# Fitting a minibinder to a greasy patch with charged edges

The target, the retrovirus-related Pol polyprotein from transposon TNT 1-94 of rosids, posed a problem of mixed chemistry. Its helices displayed leucine, isoleucine and phenylalanine right beside carboxylates, lysines and exposed loop backbone. A binder had to cover the nonpolar surface without leaving those polar neighbours stripped of water and short of partners.

Target sequence: MTEGKSIEDQMDEFNKIIDDLENVDVKMEDEDQAIILLSALPKSYEHFVDAMLYGREQSLTLEEVQAALN

Starting minibinder, 89 residues: SSRLYRVAKLLLKILRQADGLDDDDKIQVIKALAALFKLLMSFTEDPEYNALIGRVHRELAEFVATNGDNFSADEAIEILEKFIDEVKD

Co-folded model of the target and the binder:
């Protein structure tokens, strides 16, 4: 059983906060958004966090984190 | 821990961008950050993470709640800078 419904609601709130910051000309890089999101995930997602941070040579994007969470 | 350090680095980037904003926009940044900290607490059950993030959120939320009586973005920024100093060590 997934927690996708709860995660989707939380992702919606996260994106809204990012939009509020951009409305006042405070921009966050996609990599920074992805890293802050990964840092806040439950310990049950530790495997995903390790794979996303250490199994890559490319910059991480928020879209990639969202896709990995489904 | 590395989780808190990454949050602190992000916060620093946001504060650096906000430094050039007028007071009204700085207040909006502070309100957005308070909402962000509240949201970050809802993602994890890590006691160390939630204890420190929760303290910062509580301080910011109380500061925002006094917004119409005696609000200063500079004081809210000092709260965030103290958080950054605590998580570096």
């Amino acid at each position: 059983m997934t927690e996708g419904k709860s995660i989707e609601d939380q992702m919606d709130e996260f994106n809204k906060i990012i939009d509020d910051l951009e409305n006042v000309d405070v921009k966050m890089e996609d990599e920074d958004q992805a890293i802050i999101l990964l840092s806040a995930l439950p310990k049950s997602y530790e495997h995903f966090v390790d794979a996303m941070l250490y199994g890559r040579e490319q910059s991480l994007t928020l879209e990639e984190v969202q896709a990995a969470l489904n | 821990s590395s989780r808190l350090y990454r949050v602190a680095k992000l916060l620093l980037k946001i504060l650096r961008q906000a430094d050039g904003l007028d007071d009204d926009d700085k207040i909006q940044v502070i309100k957005a950050l308070a909402a962000l900290f509240k949201l970050l607490m809802s993602f994890t059950e890590d006691p160390e993470y939630n204890a420190l993030i929760g303290r910062v959120h509580r301080e910011l939320a109380e500061f925002v709640a006094t917004n119409g009586d005696n609000f200063s973005a500079d004081e809210a920024i000092e709260i965030l800078e103290k958080f950054i100093d605590e998580v570096k060590d």

All structures and outcomes here came from computational predictions of the binding interface, not from measurements. Each mutant was built on, and compared with, the working design, meaning the best one so far.

## Across the helical face

S42N replaced a serine on the binder's helix 2 that hydrogen-bonded to target Gln10 through both side chain and backbone. It made for a better predicted binder and became the working design. Asn42 only grazed target Thr2 and Gln10, while binder Phe43 gained contact with target Leu41. Since hydrogen bonds were lost, the contacts did not readily explain the gain.

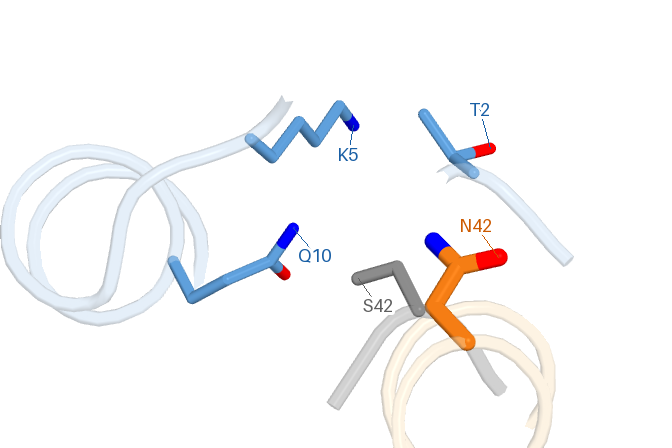
S42N beside target Thr2, Lys5 and Gln10, with the old side chain gray, the new one orange and target residues blue. These views use one predicted model apiece and draw its polar contacts as dashes; the discussion ignores those that don't recur across predictions.

L39G removed a side chain that rested on target Gln10 and Phe14. Predicted affinity was similar, and leucine stayed. Gly39 hardly reached the target, but binder Leu11 met target Ile36 and binder Gln17 hydrogen-bonded to the backbone of target Lys27, possibly offsetting the loss.

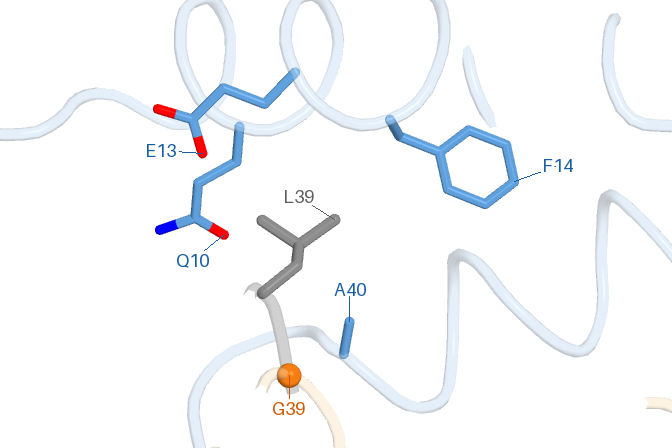
L39G with target Gln10, Glu13, Phe14 and Ala40.

L10R put a charge on helix 1, where leucine lay against target Asp32 and Ile36. The mutant was modelled as on par with the working design and was not kept. Arg10 gave up Ile36 and formed a salt bridge with Asp32, apparently an even trade.

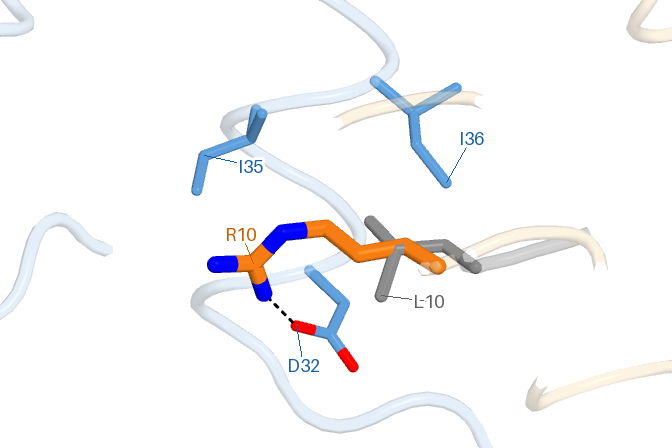
L10R with target Asp32, Ile35 and Ile36.

L36N exchanged the leucine touching target Phe14 and Ile17 for a small amide. This mutant was predicted to bind far worse. Asn36 only brushed target Ile17 and Ile36, and helix 1 lost some packing. An amide probably paid to shed water here without finding hydrogen-bond partners among the hydrocarbons.

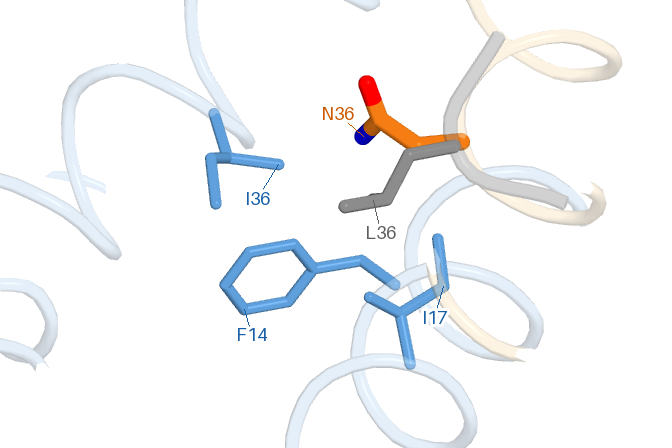
L36N with target Phe14, Ile17 and Ile36.

V29Y enlarged a helix 2 valine that sat against target Leu21. The prediction put it behind the working design. Tyr29 kept that contact and added target Val26, so lost packing was not the explanation; the ring may simply have been too bulky.

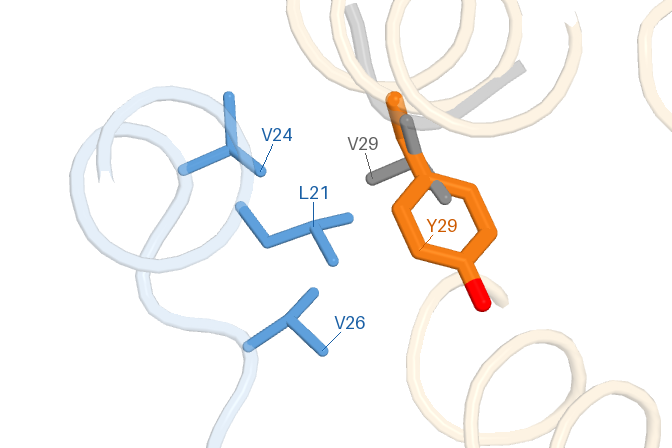
V29Y with target Leu21, Val24 and Val26.

## Helix ends and the target's loops

R3H changed an arginine near the start of helix 1 that leaned on target Ser39 and Val49. In a word, the prediction was better, and His3 joined Asn42 in the working design. Histidine only skimmed target Ser39, Val49 and Leu53. With no firm new contact, the benefit may have come from removing a long, charged side chain from a partly nonpolar edge.

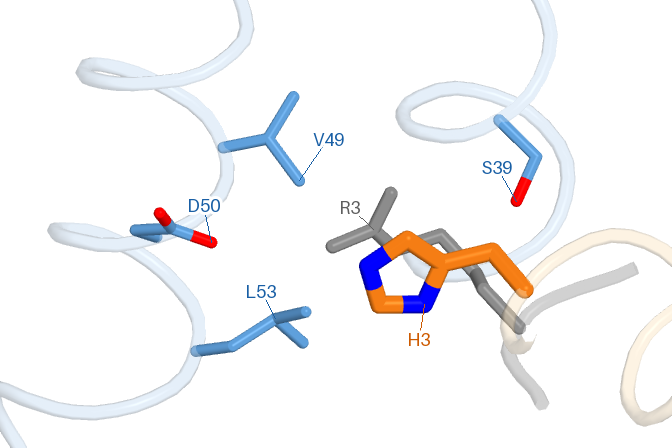
R3H with target Ser39, Val49, Asp50 and Leu53.

K13R/Q17I/N42M altered both helices. Binder Lys13 and Gln17 had lightly touched target Asp32 and Lys27, respectively, while Asn42 by now lay against target Lys5 and hydrogen-bonded to target Gln10. Together, the replacements made for a far worse predicted binder. Arg13 formed a salt bridge with Asp32, but Ile17 found no lasting partner and Met42 kept only Lys5. Losing the amides may have hurt, though no replacement could be blamed alone.

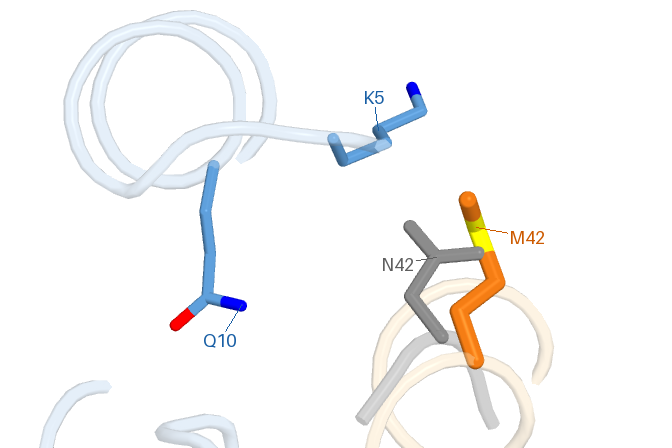
N42M with target Lys5 and Gln10.

I14R replaced a helix 1 isoleucine nestled against target Val26 and Met28. Computed affinity was far lower. Arg14 hydrogen-bonded to the backbone of target Lys27 and paired with target Asp32, but the hydrophobic packing was gone. Polar contacts must compete with water, and these probably could not repay that loss.

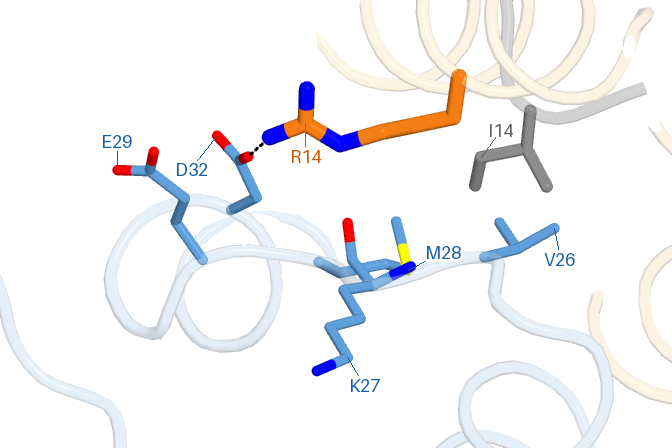
I14R with target Val26, Lys27, Met28, Glu29 and Asp32.

H3T/L21K/A32S changed the binder's loosely engaged His3, its loop residue Leu21, which grazed target Val24, and its Ala32, which touched the target's own Leu21. The mutant was predicted to bind more tightly, and all three replacements were carried forward. Thr3 brushed target Ser39, Ser32 kept alanine's contact, and Lys21 hydrogen-bonded to the backbone of target Val24 and Asp25. Lysine's reach toward exposed carbonyls offered a plausible explanation, but its contribution was not isolated.

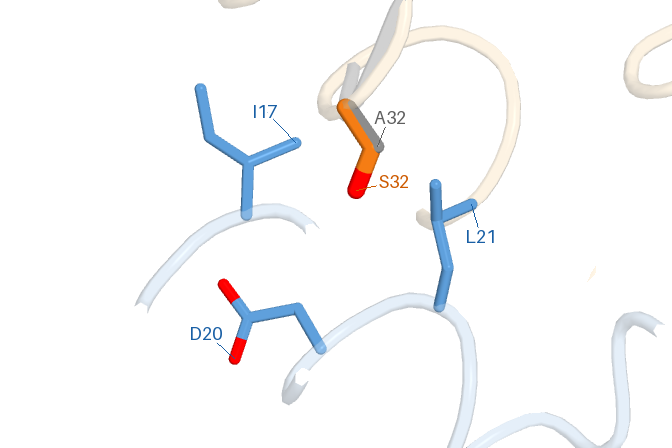
A32S with target Ile17, Asp20 and Leu21.

## Side-chain shape along the contact helices

F43Y added a hydroxyl to a helix 2 ring surrounded by target Lys5, Ile7, Gln10, Leu41 and Pro42. This mutant was expected to bind worse. Tyr43 lost those neighbours and rested on target Ser39 instead, suggesting that the pocket could not accommodate the longer, polar-tipped ring.

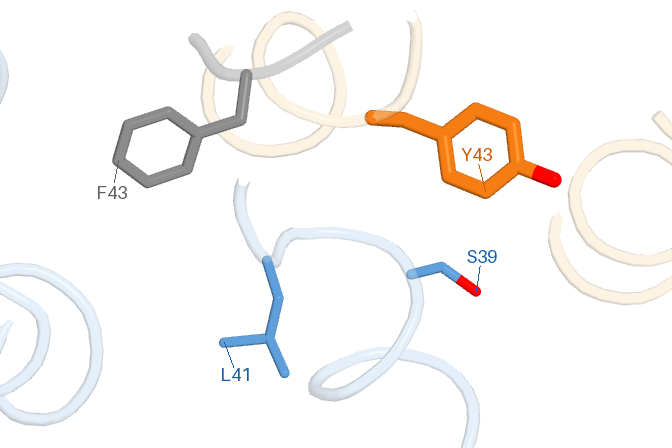
F43Y with target Ser39 and Leu41, the old binder laid onto the new pose.

Q28I put a branched hydrocarbon where a helix 2 glutamine touched target Val24. In the prediction, it came out far behind the working design. Ile28 kept Val24 and added target Asp20, while binder Leu39 lost its backbone hydrogen bond to target Gln10. Crowding a carboxylate with a nonpolar group may have been costly.

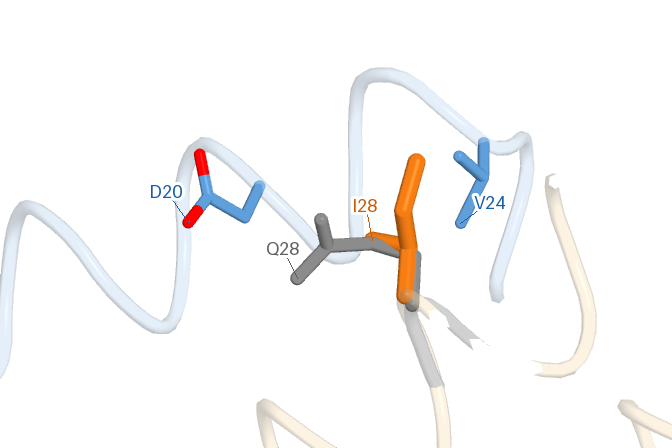
Q28I with target Asp20 and Val24.

L10I swapped the leucine against target Asp32, Ile35 and Ile36 for its isomer. The computed verdict, in short, was far worse. Ile10 touched the same residues, but binder Leu11 lost target Ile36, and binder Leu39 and Asn42 lost their hydrogen bonds to target Gln10. Branching next to the backbone, which neither leucine nor arginine has, may have shifted how the helices sat.

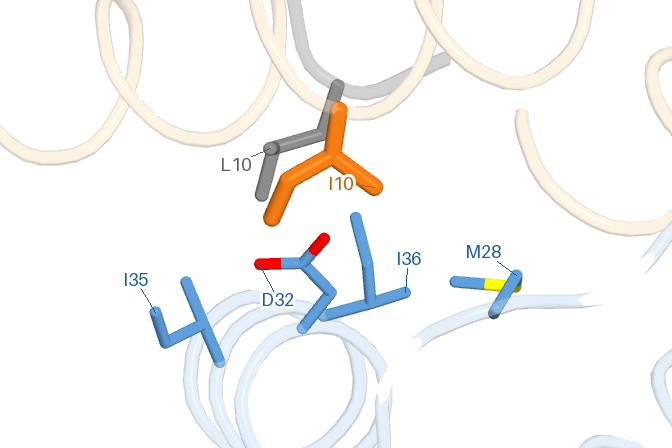
L10I with target Met28, Asp32, Ile35 and Ile36.

## Behind the contact surface

L33I/D46S/E62D changed residues in helix 2, a loop and helix 3, none in steady contact with the target. The set made for a worse predicted binder. The new residues also stayed clear of the target. Binder Glu45 gained a salt bridge with target Lys43, but the hydrogen bonds to target Gln10 vanished, pointing to an indirect effect that could not be assigned to one replacement.

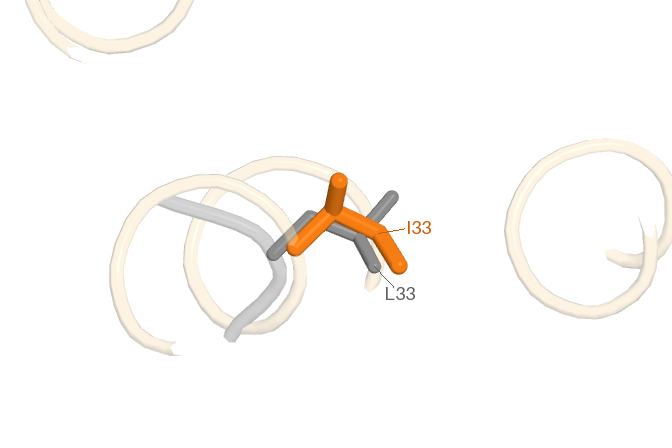
L33I, with no target residue close enough to draw.

F37L shrank another helix 2 residue that had no lasting target contact. Modelled affinity was far lower. Leu37 made no such contact either, yet binder Leu11 left target Ile36 and the Gln10 hydrogen bonds disappeared again. The phenylalanine may have braced the binder's own fold.

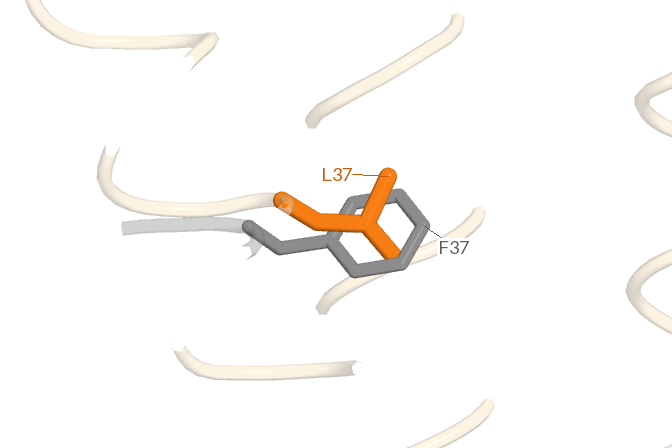
F37L, with no target residue in drawing range.

## The polar flanks

R6Y replaced a helix 1 arginine lying against target Ile35. The mutant was predicted to bind more loosely. Tyr6 still touched Ile35, so the local contacts explained little. Farther away, the hydrogen bonds to target Gln10 were lost and binder Phe43 parted from target Lys5.

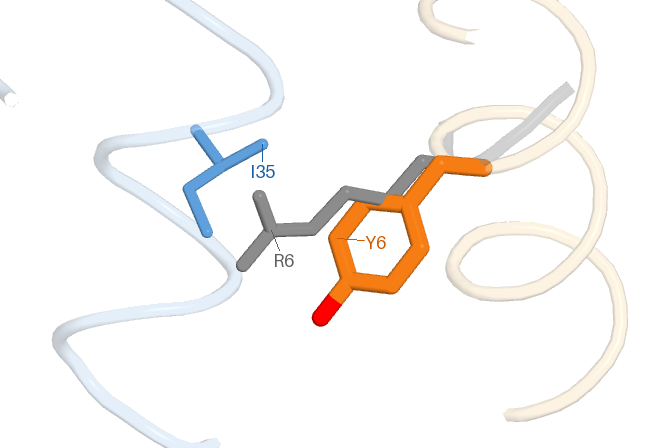
R6Y with target Ile35.

R6M/K13N/Q28F changed that same arginine, the lysine now salt-bridged to target Asp32, and the glutamine on target Val24. This combination was expected to bind far worse. Met6 and Asn13 had no stable partners, while Phe28 touched target Asp20 and Val24. Both the broken salt bridge and another hydrophobe beside Asp20 could have contributed.

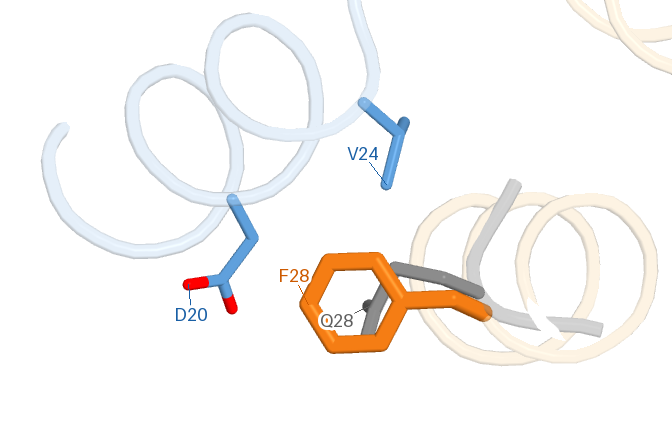
Q28F with target Asp20 and Val24.

## The centre of the patch

L10M/L36R/L39K replaced three binder leucines. Leu10 had covered target Asp32, Ile35 and Ile36; Leu36 and Leu39 shared target Phe14 and Ile17, with Leu39 also reaching target Gln10 and Glu13. The prediction placed the mutant far behind the working design. It could not be positioned reliably on the target, leaving no new contacts to read. Placing positive charges over the nonpolar patch was a likely cause.

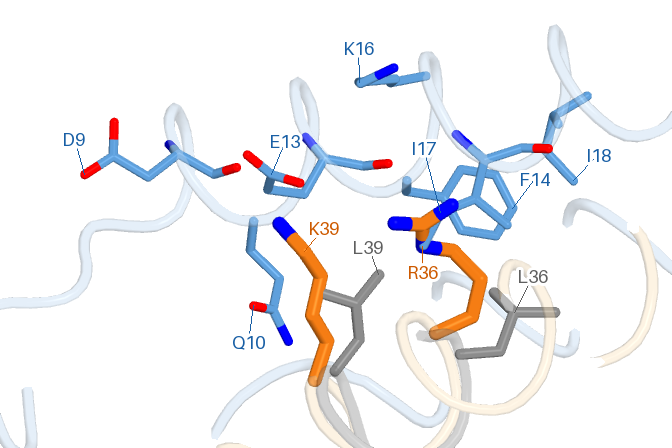
L39K and L36R laid onto the earlier design's pose, with target Asp9, Gln10, Glu13, Phe14, Lys16, Ile17 and Ile18.

Q17H/S32G/L36K changed the glutamine that touched target Val26 and hydrogen-bonded to the backbone of target Lys27, the serine on target Leu21, and the leucine on target Phe14 and Ile17. Put briefly, the prediction was far worse. No trustworthy binding arrangement emerged. Lys36 fitted the pattern of polar residues faring poorly there, although glycine could also have destabilized helix 2.

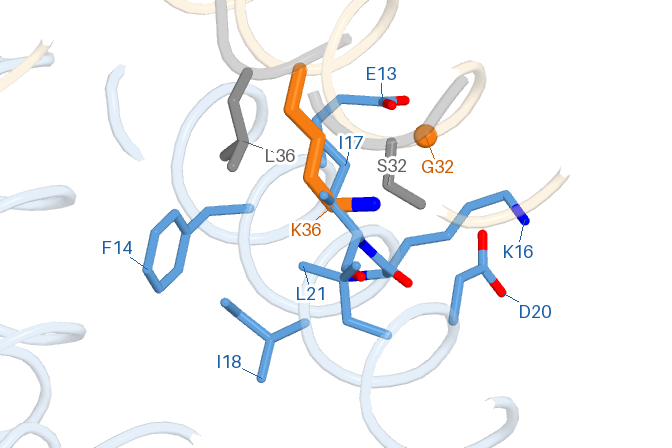
L36K and S32G laid onto the earlier design's pose, with target Glu13, Phe14, Lys16, Ile17, Ile18, Asp20 and Leu21.

L11H/L39V/E45R altered the leucine on target Ile36, the leucine spanning target Gln10, Glu13, Phe14 and Ile17, and a loop glutamate that brushed target Lys43. It made for a far worse predicted binder. His11 kept Ile36, and Arg45 touched target Val49 and made a backbone hydrogen bond with target Leu41, but Val39 kept only glancing contacts. Because glycine had been tolerated at position 39, smaller size alone seemed an unlikely cause. Valine's branching or a polar histidine against Ile36 may have mattered.

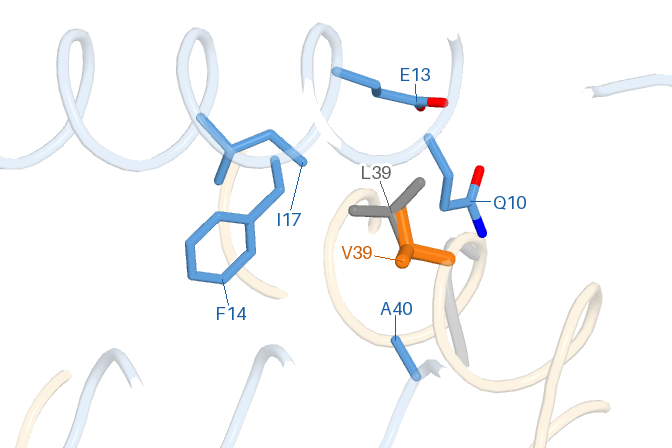
L39V with target Gln10, Glu13, Phe14, Ile17 and Ala40.

## The whole interface

The best design was the one reached with H3T/L21K/A32S. It differed from the start by R3T/L21K/A32S/S42N and was predicted to bind far better, with a confidently modelled interface.

Final sequence: SSTLYRVAKLLLKILRQADGKDDDDKIQVIKSLAALFKLLMNFTEDPEYNALIGRVHRELAEFVATNGDNFSADEAIEILEKFIDEVKD

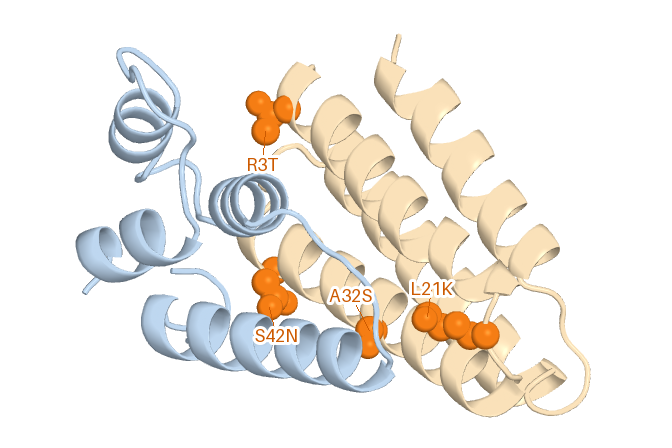
The final complex, with the target pale blue, the binder pale orange and side chains that differ from the start as orange spheres.

The predictions favored a nonpolar core of binder residues: Leu36 on target Phe14 and Ile17, Ile14 against target Leu21 and Met28, and Phe43 beside target Ile7, Leu41 and Pro42. Binder position 10, facing both Asp32 and Ile36 of the target, accepted leucine or arginine but not isoleucine. Binder Leu39 made broad contact, yet glycine had matched it in an earlier working design.

Around that core, the favored design was polar. Its Gln17 and Lys21 hydrogen-bonded to the target's backbone between Val24 and Lys27, its Lys13 paired with target Asp32, and its Asn42 engaged target Gln10. It also retained Arg6 and Gln28, with small side chains at positions 3 and 32, though several of these choices were never examined alone.

The predictions argued against polar side chains at binder position 36, arginine at 14, tyrosine at 6, 29 or 43, and hydrophobes at 28 beside target Asp20. They also favored leaving the binder's Phe37 in place, even though it made no steady contact with the target.